Mutations of an antibody Fv modelled against the RNA polymerase subunit Rpo11

The surface covered by the antibody comprised a group of strands, part of a helix and the neighbouring loops, with hydrophobic side chains lying among charged and polar ones. It belonged to DNA-directed RNA polymerase subunit Rpo11 from a Nitrososphaerales archaeon. All structures and outcomes described here were computed, and none was measured by experiment.

Target sequence: MMPNYLSKKDDVLEVRFVNEDIALADILHHELLKDEKVIFAGVAPSHPLLAENKLIIQSKGDPTKILLRSVERALATIKEMLDKTESILGKRGV

Starting Fv: VH: QVQLVQSGAEVKKPGSSVKVSCKASGGTFSYYLISWVRQAPGQGLEWMGSIFPGYDYLNYAQKFQGRVTITADESTSTAYMELSSLRSEDTAVYYCARNDDPESVHWGQGTLVTVSS VL: DIQMTQSPSSVSASVGDRVTITCRASQGDTRNLNWYQQKPGKAPKLLIYAASKLVSGVPSRFSGSGSGTDFTLTISSLQPEDFATYYCQQKSNTQTFGQGTKVEIK

Structure prediction before any mutation:
């Protein structure tokens, strides 16, 4: 389940996730904090009555591009874990 | 040019509350994270909380949860920090700060709050 | 909240000495780590951002390194004007600071 809402104003991007996707938001938040152009990246509840969280990204440059390369890094990490797991389980051998 | 101008020094009694203001100029107020940081005499910097007005983002340090309230008024470009149930240990200089750029942090001039009987 | 443990708490050194200050985060893997210099009676001044990037106008004797949870600020050749207290700060959902390191010139 991916973002329910995207909003961009100047150098700030807001992305909203249902609570079931909080782990995805945390993974992306982790990758964003490695990016030197990020001024601020934070995750918070959107509203007390909604089962939803928001990811706020402020960056030097285009925060959409920053988010996209953070997604790419997250996917590369997951791919690496997949390959390692397959090796351990003997699907491809050592 | 970014400037953060804070309200003047205050002397408070234990058990009371204090509300410090931080008026920002330069840039669109609602698009910047404002952080509150305090420093007790001879002590280190201590983050209290941050507000991102245009994005309804607000987060408090766990130590101050329940005693601190951070708000913003977009029409006057002013952030506020209110600390309740004051104790002598709350005597400190209170700063607001704002990042506009990865290498640029702007600080208010600081507000001394003295808590004494 | 992420705890930032900074060491040493103080150092006494001579002009020309190499000074190393360390900062450890209780958790996380971030490059969004700042180093500040603070002189008495003044607001902190940013020296290093993104763990290792030098702010324009800051002397090149200052450098930052590290990743993950372990970070270092180095002053390669201490100058008299470097007498100050230094703080690290991690910036995530929280903006926590280390306890500070007071650098005293002998």
């Amino acid at each position: 389940m991916m973002p329910n809402y995207l909003s961009k104003k100047d150098d700030v991007l807001e992305v909203r996730f249902v609570n079931e996707d909080i782990a995805l938001a945390d993974i992306l938040h982790h990758e964003l904090l490695k990016d030197e152009k990020v001024i601020f990246a934070g995750v918070a509840p959107s509203h007390p009555l909604l089962a939803e969280n928001k990811l706020i990204i402020q960056s030097k440059g285009d925060p959409t591009k920053i988010l996209l390369r953070s997604v790419e890094r997250a996917l590369a990490t997951i791919k690496e874990m997949l390959d390692k797991t397959e090796s351990i389980l003997g699907k491809r051998g050592v | 040019q970014v400037q953060l101008v804070q309200s003047g020094a205050e002397v408070k009694k234990p058990g009371s509350s204090v509300k410090v203001s931080c008026k920002a100029s330069g840039g669109t107020f609602s698009y910047y994270l404002i952080s509150w940081v305090r420093q007790a005499p001879g002590q280190g910097l201590e983050w209290m909380g941050s507000i991102f007005p245009g994005y309804d983002y607000l987060n408090y340090a766990q130590k101050f949860q329940g005693r601190v309230t951070i708000t913003a008024d977009e029409s006057t470009s002013t952030a506020y920090m209110e600390l309740s149930s004051l104790r002598s240990e709350d005597t400190a200089v209170y700063y607001c700060a704002r990042n506009d750029d990865p290498e640029s942090v702007h600080w208010g001039q600081g507000t001394l709050v003295t808590v004494s009987s | 909240d992420i705890q930032m443990t900074q060491s040493p708490s103080s150092v006494s050194a001579s002009v020309g000495d190499r000074v190393t200050i360390t900062c450890r985060a209780s958790q996380g893997d971030t490059r969004n780590l700042n180093w500040y210099q603070q002189k008495p009676g003044k607001a902190p001044k940013l020296l290093i951002y993104a763990a290792s990037k030098l702010v324009s106008g800051v002397p090149s004797r200052f450098s930052g390194s590290g990743s993950g949870t372990d970070f270092t600020l180095t002053i390669s050749s201490l100058q008299p004007e470097d007498f100050a207290t230094y703080y690290c700060q991690q910036k995530s959902n929280t903006q926590t600071f280390g306890q500070g390191t007071k650098v005293e010139i002998k």

Numbering is sequential along each chain. Antibody residues are marked VH or VL, and unmarked residues belong to the target. In the starting model, VH lay across the strands around Val12, Phe40 and Ile56 and reached the loop residue Lys60, while VL lay mainly against the helix at His30 and Leu33 and the loop at Glu36. Each step was made on, and compared with, the best design so far, called the reference.

(1) With proline in place of VL Asp29, in CDR-L1, predicted binding was unchanged. The aspartate had rested against His30 and Lys34, hydrogen bonding to the first and forming a salt bridge with the second, whereas proline only grazed His30. VL Thr30 also lost its hydrogen bond to the Leu33 backbone. These polar contacts therefore seemed to contribute little on balance. The starting design remained the reference.

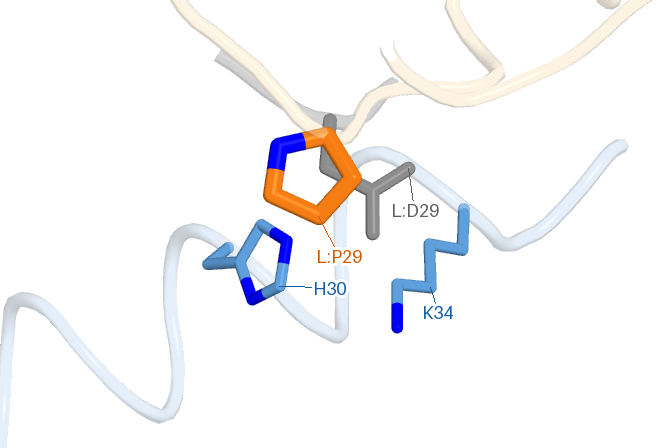
Proline in place of VL Asp29 near His30 and Lys34, with the old side chain gray, the new one orange and the target's residues blue. Here and below, any dashes link polar atoms that lie close in one sampled model; the text goes by what most predictions agree on, which may be fewer bonds.

(2) Phenylalanine in place of VH Tyr55, together with tyrosine in place of VL Asn93, made the modelled interaction weaker. VH Phe55 kept the tyrosine's contacts with Val12, Glu14 and Ile56 and its main-chain hydrogen bond to Lys54. In CDR-L3, VL Tyr93 leaned against His29 and gave up the asparagine's hydrogen bond to the Val43 backbone. That loss was a plausible cause, but neither mutation was tested alone, and both were discarded.

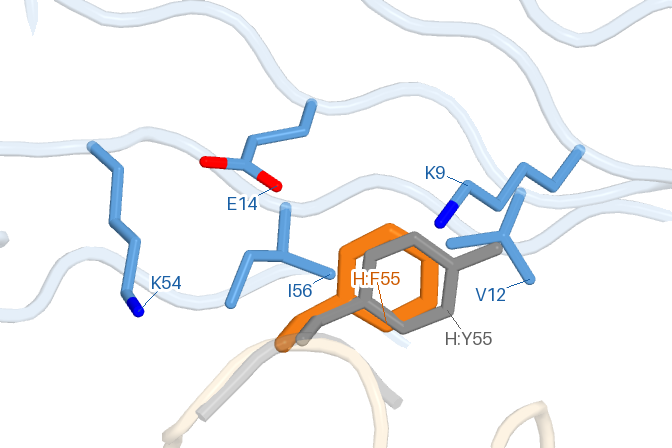
Phenylalanine in place of VH Tyr55, with Val12, Glu14, Lys54 and Ile56.

(3) Lysine in place of VH Tyr57, in CDR-H2, made predicted binding far weaker and was rejected. The tyrosine had covered a nonpolar patch on the strands, formed by Phe40, Gly42, Ala44 and Ile56. The lysine could not be placed with confidence, so its contacts were unknown. A flexible, charged side chain was presumably a poor substitute for a flat ring on this surface.

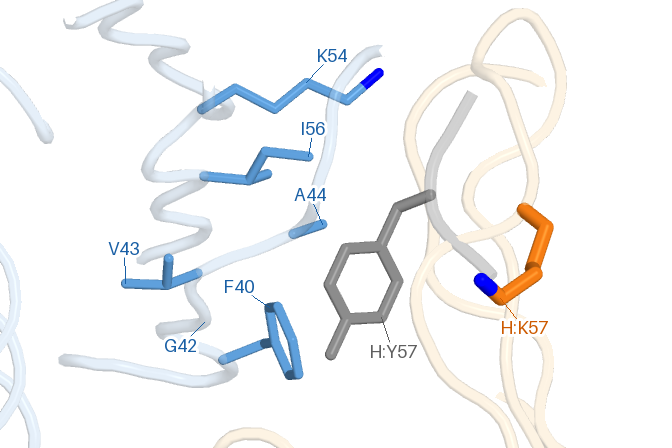
Lysine in place of VH Tyr57, with Phe40, Gly42, Ala44 and Ile56.

(4) Glutamate in place of VL Asp29 left the modelled interaction about as strong as before. The longer acid kept the salt bridge with Lys34 and still touched His30, though without the hydrogen bond, and VL Asn32 lost its packing against Leu33. As in step 1, the position appeared tolerant, and the aspartate stayed.

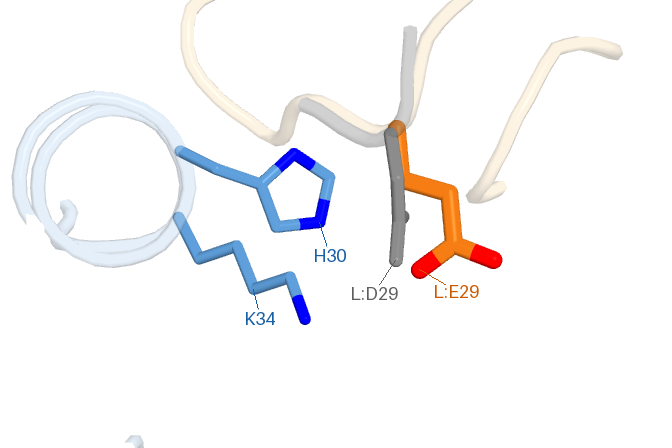
Glutamate in place of VL Asp29, beside His30 and Lys34.

(5) When phenylalanine was put in place of VL Ser92, in CDR-L3, the modelled interface deteriorated. The serine had sat against Leu33 on the helix, and the ring kept that contact while adding one with His29. Extra contact did not account for a loss, although the larger side chain may have been hard to accommodate so close to the helix. The serine was retained.

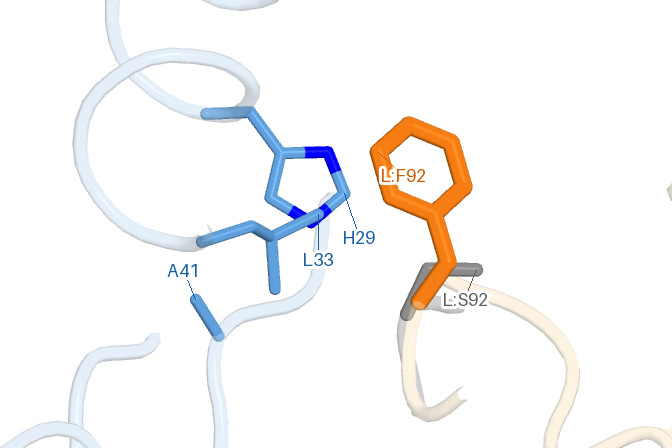
Phenylalanine in place of VL Ser92, with His29, Leu33 and Ala41.

(6) Asparagine in place of VL Asp29 and tyrosine in place of VL Ser92 gave a design that was inferior by the score. The neutral VL Asn29 lost the salt bridge with Lys34 and hydrogen bonded to His30 through its main chain. VL Tyr92 spread beyond Leu33 onto His29 and His30. Steps 1 and 5 made the tyrosine the likelier cause, without isolating it, and the pair was dropped.

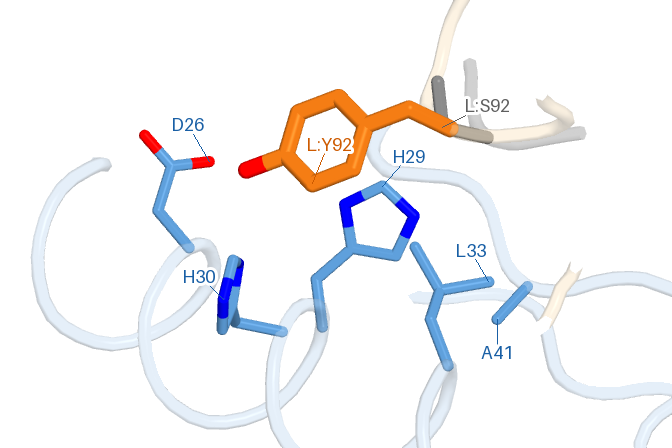
Tyrosine in place of VL Ser92, with Asp26, His29, His30 and Leu33.

(7) Phenylalanine in place of VH Pro102, in CDR-H3, made no real difference to predicted binding. Like the proline, it lay against Lys37, Ile39 and Lys60, and it also reached Val38. Nearby, VL Asn32 exchanged its backbone hydrogen bond with Leu33 for a bond to the Ile39 backbone, and VH Asn99 lost contact with Ile39. The site evidently had room for a larger nonpolar group, with gains and losses perhaps cancelling. The reference kept its proline.

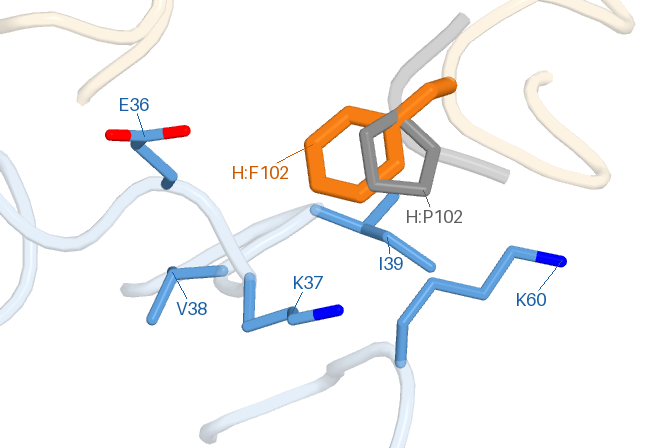
Phenylalanine in place of VH Pro102, with Lys37, Val38, Ile39 and Lys60.

(8) With valine in place of VH Tyr57, predicted binding was reduced. The short, branched side chain only brushed Phe40, Ala44 and Ile56 and missed Gly42, and the neighbouring VH Asp56 lost its main-chain hydrogen bond to Lys54. Hydrophobic character alone seemed insufficient without the reach to cover the patch, so the tyrosine stayed.

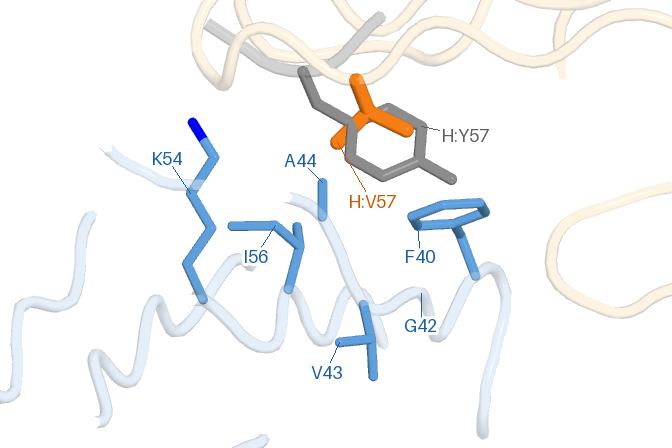
Valine in place of VH Tyr57, with Phe40, Gly42, Ala44, Lys54 and Ile56.

(9) The modelled interaction became weaker with glutamine in place of VL Ser92, and the mutation was set aside. Glutamine touched Leu33 just as serine had, so the contacts offered no explanation. Since a flexible polar side chain and an aromatic one had both fared worse, the position probably favored a small residue.

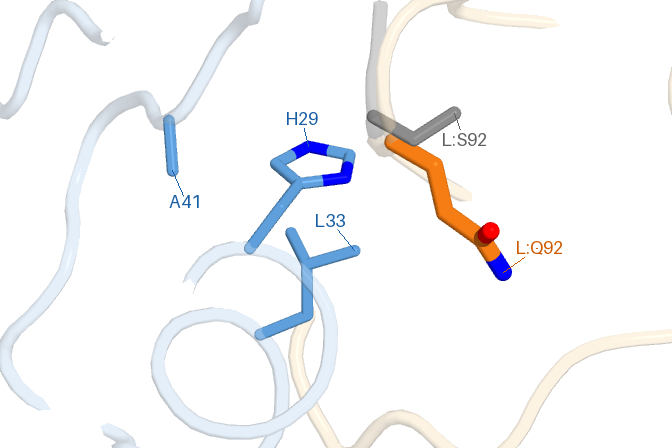
Glutamine in place of VL Ser92, with His29, Leu33 and Ala41.

(10) Leucine in place of VH Phe29, combined with tyrosine in place of VL Ser92, caused the modelled interface to deteriorate sharply. Neither residue at VH position 29 made lasting contact with the target. VL Tyr92 added His29 to the Leu33 contact, VL Asn93 also met His29, and VL Asn32 gained a hydrogen bond to the Val38 backbone. These additions did not explain the large decline. The phenylalanine may have supported CDR-H1 from within, but its effect could not be separated from the tyrosine's. Neither mutation was kept.

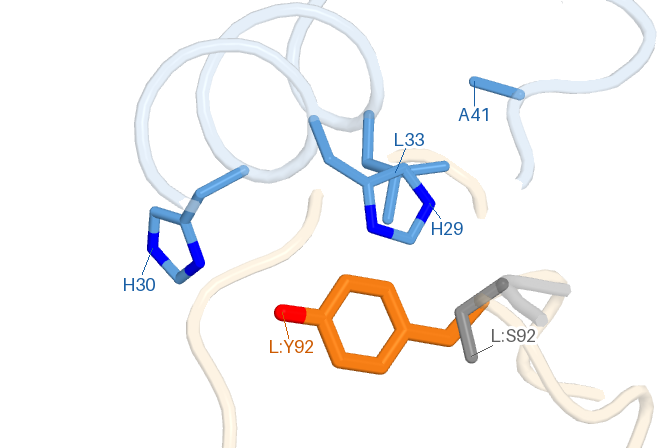
Tyrosine in place of VL Ser92, with His29, His30, Leu33 and Ala41.

(11) Isoleucine in place of VL Thr30, with tyrosine in place of VL Ser92, gave weaker predicted binding. Lacking a hydroxyl, the isoleucine could not repeat the threonine's hydrogen bond to the Leu33 backbone and made no persistent contact. VL Tyr92 lay against Leu33 and His30 and hydrogen bonded to the latter, while VH lost contacts with Val12, Ile39 and Lys54 and gained a hydrogen bond to Lys9. The result again fitted a size limit at VL position 92, though the isoleucine may have contributed. The reference stood.

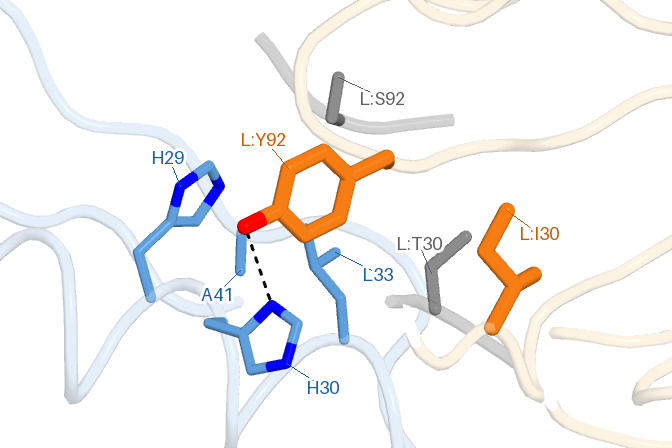
Tyrosine in place of VL Ser92 and isoleucine in place of VL Thr30, with His29, His30 and Leu33.

(12) A design with tyrosine in place of VL Asp29 and arginine in place of VL Asn32 was inferior by the score. VL Tyr29 rested on His30 without the aspartate's polar bonds. VL Arg32 still touched Leu33, extended to Val38 and hydrogen bonded to the backbones of Asp35 and Val38. However, both VL Arg31 and position 32 lost their backbone hydrogen bonds with Leu33, and VL Ala50 left Glu36. The long arginine may have displaced CDR-L1, but it was not tested alone. Both mutations were abandoned.

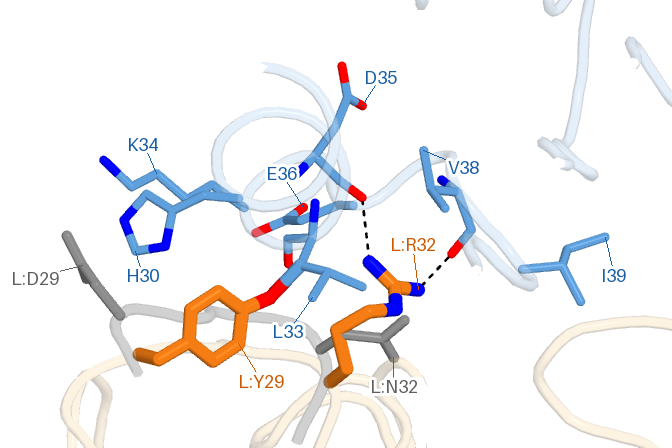
Arginine in place of VL Asn32 and tyrosine in place of VL Asp29, with His30, Leu33, Lys34, Asp35 and Val38.

(13) With proline in place of VL Arg31, predicted binding was stronger. The arginine had lain against Lys34 and shared a backbone hydrogen bond with Leu33. Proline has no amide hydrogen to donate, and that bond disappeared, as did those from VL Thr30 and VL Asn32 to Leu33. Instead, the ring nestled against His30, Leu33 and Lys34, and VL Lys53 gained packing against its salt-bridge partner Glu36. Close nonpolar contact, a stiffer loop and the removal of a positive charge beside Lys34 could each have helped. This design became the reference.

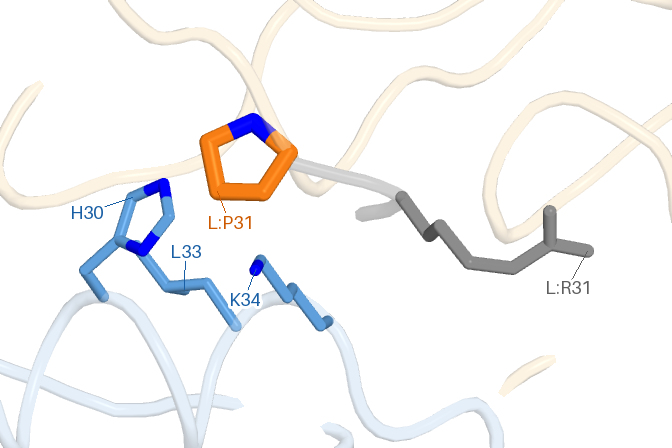
Proline in place of VL Arg31, with His30, Leu33 and Lys34.

(14) Asparagine in place of VH Tyr31 and valine in place of VH Leu33, both in CDR-H1, improved the modelled interface. The tyrosine had leaned on Lys9, whereas the asparagine hydrogen bonded to Asp11 in the adjoining loop, and the main-chain bond to Gln58 was preserved. VH Val33 kept the leucine's contact with Phe40 using a smaller side chain, while VH Asn99 lost contact with Ile39. An amide able to donate a hydrogen bond plausibly suited the acidic Asp11, but the gain could be assigned only to the pair. Both were carried forward, with VL Pro31, in the new reference.

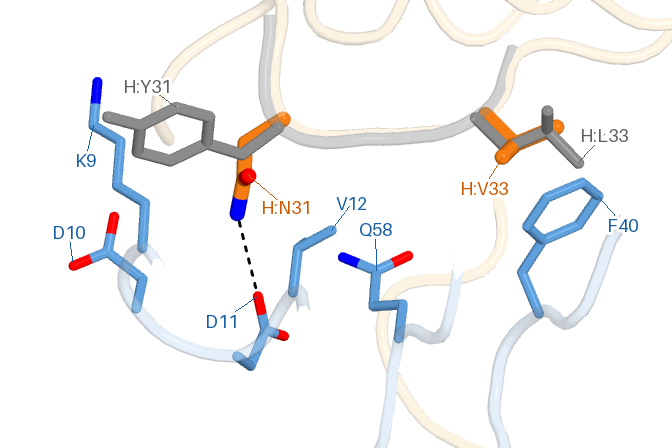
Asparagine in place of VH Tyr31 and valine in place of VH Leu33, with Lys9, Asp11, Phe40 and Gln58.

(15) Serine in place of VH Asp101 and leucine in place of VL Lys91 left predicted binding essentially unchanged. In CDR-H3, the aspartate's salt bridge with Lys60 gave way to a glancing contact between the serine and Ile39. In CDR-L3, the lysine had only skimmed Leu33 and Ile39, and the leucine skimmed Leu33 alone. The salt bridge seemed dispensable, unless the leucine had compensated for it. The pair was not adopted.

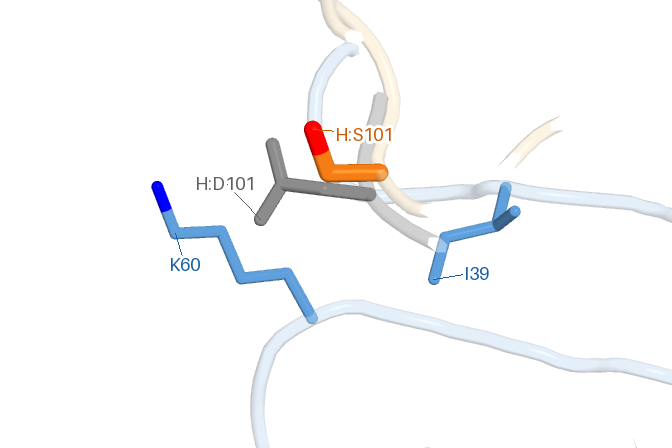
Serine in place of VH Asp101, with Ile39 and Lys60.

(16) The modelled interaction was neither stronger nor weaker with valine in place of VL Thr30. The threonine had lost its hydrogen bond in step 13, and neither it nor the similarly shaped valine was in regular contact with the target, so its hydroxyl probably mattered little. CDR-H2 lost contacts with Glu14, Ala44 and Lys54 without evident cost. The threonine remained.

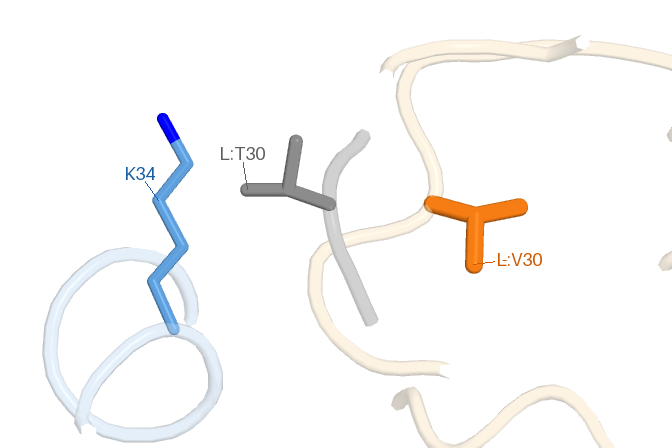
Valine in place of VL Thr30, near Lys34.

(17) Leucine in place of VL Lys91, this time alone, left predicted binding unchanged and was not kept. Marginal contact with Leu33 and Ile39 again narrowed to Leu33. The hydrogen bond from VL Asn93 to the Val43 backbone was among the contacts lost, which cautioned against blaming that bond alone for step 2. The result also suggested that the leucine had concealed no substantial penalty for losing the Lys60 salt bridge in step 15.

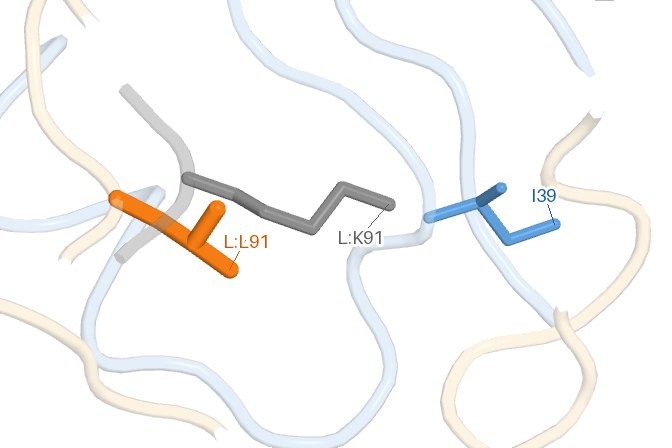
Leucine in place of VL Lys91, near Ile39.

(18) With leucine in place of VH Tyr57, the modelled interaction was weaker. Leucine met Phe40, Ala44 and Ile56 more fully than valine had, but it too missed Gly42, and VH Asp56 again lost its hydrogen bond to Lys54. Glycine, having no side chain, leaves a flat stretch of strand that an aromatic ring probably covered better than a branched chain could. The tyrosine was retained.

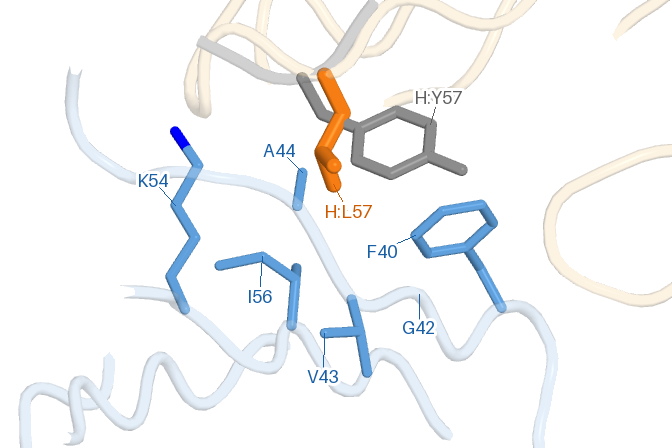
Leucine in place of VH Tyr57, with Phe40, Gly42, Ala44, Lys54 and Ile56.

The best design overall was that of step 14, carrying VL Pro31, VH Asn31 and VH Val33. Its predicted binding was far stronger than that of the starting Fv, and its interface was modelled with confidence.

Final Fv: VH: QVQLVQSGAEVKKPGSSVKVSCKASGGTFSNYVISWVRQAPGQGLEWMGSIFPGYDYLNYAQKFQGRVTITADESTSTAYMELSSLRSEDTAVYYCARNDDPESVHWGQGTLVTVSS VL: DIQMTQSPSSVSASVGDRVTITCRASQGDTPNLNWYQQKPGKAPKLLIYAASKLVSGVPSRFSGSGSGTDFTLTISSLQPEDFATYYCQQKSNTQTFGQGTKVEIK

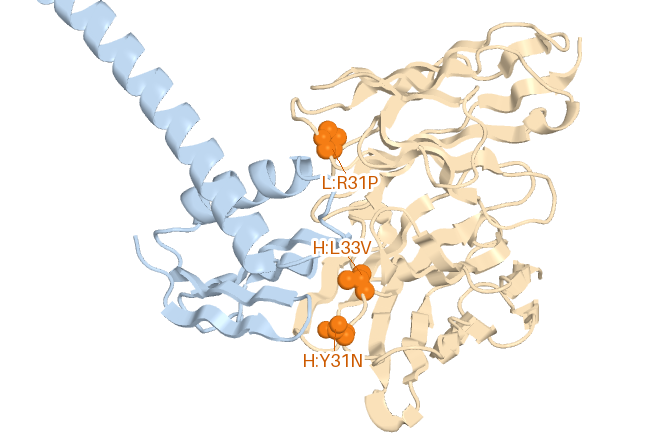
The whole final complex, with the target pale blue, the binder pale orange and the side chains that differ from the start as orange spheres.

On the target's strands, the predictions favored broad aromatic cover. The clearest case was tyrosine at VH position 57, over Phe40, Gly42, Ala44 and Ile56, where smaller aliphatic residues fared worse and lysine far worse. VH Phe52 and VH Tyr55 extended this cover to Val12, Glu14 and Gln58, although neither was tested alone. Beside them, the favored pairing was a small amide at VH position 31, facing Asp11, and a compact hydrophobic residue at VH position 33, facing Phe40.

At the helix, the predictions favored compact side chains, with proline at VL position 31 and serine at VL position 92, both near Leu33. Every design that enlarged VL Ser92 had weaker predicted binding, even when it gained contacts. Arginine at VL position 32, tyrosine at VL position 93 and leucine at VH position 29 were also best avoided, on the less certain evidence of paired mutations. The salt bridges to Lys34 and Lys60 appeared optional, and VL positions 29, 30 and 91 and VH positions 101 and 102 each accepted some change without predicted benefit.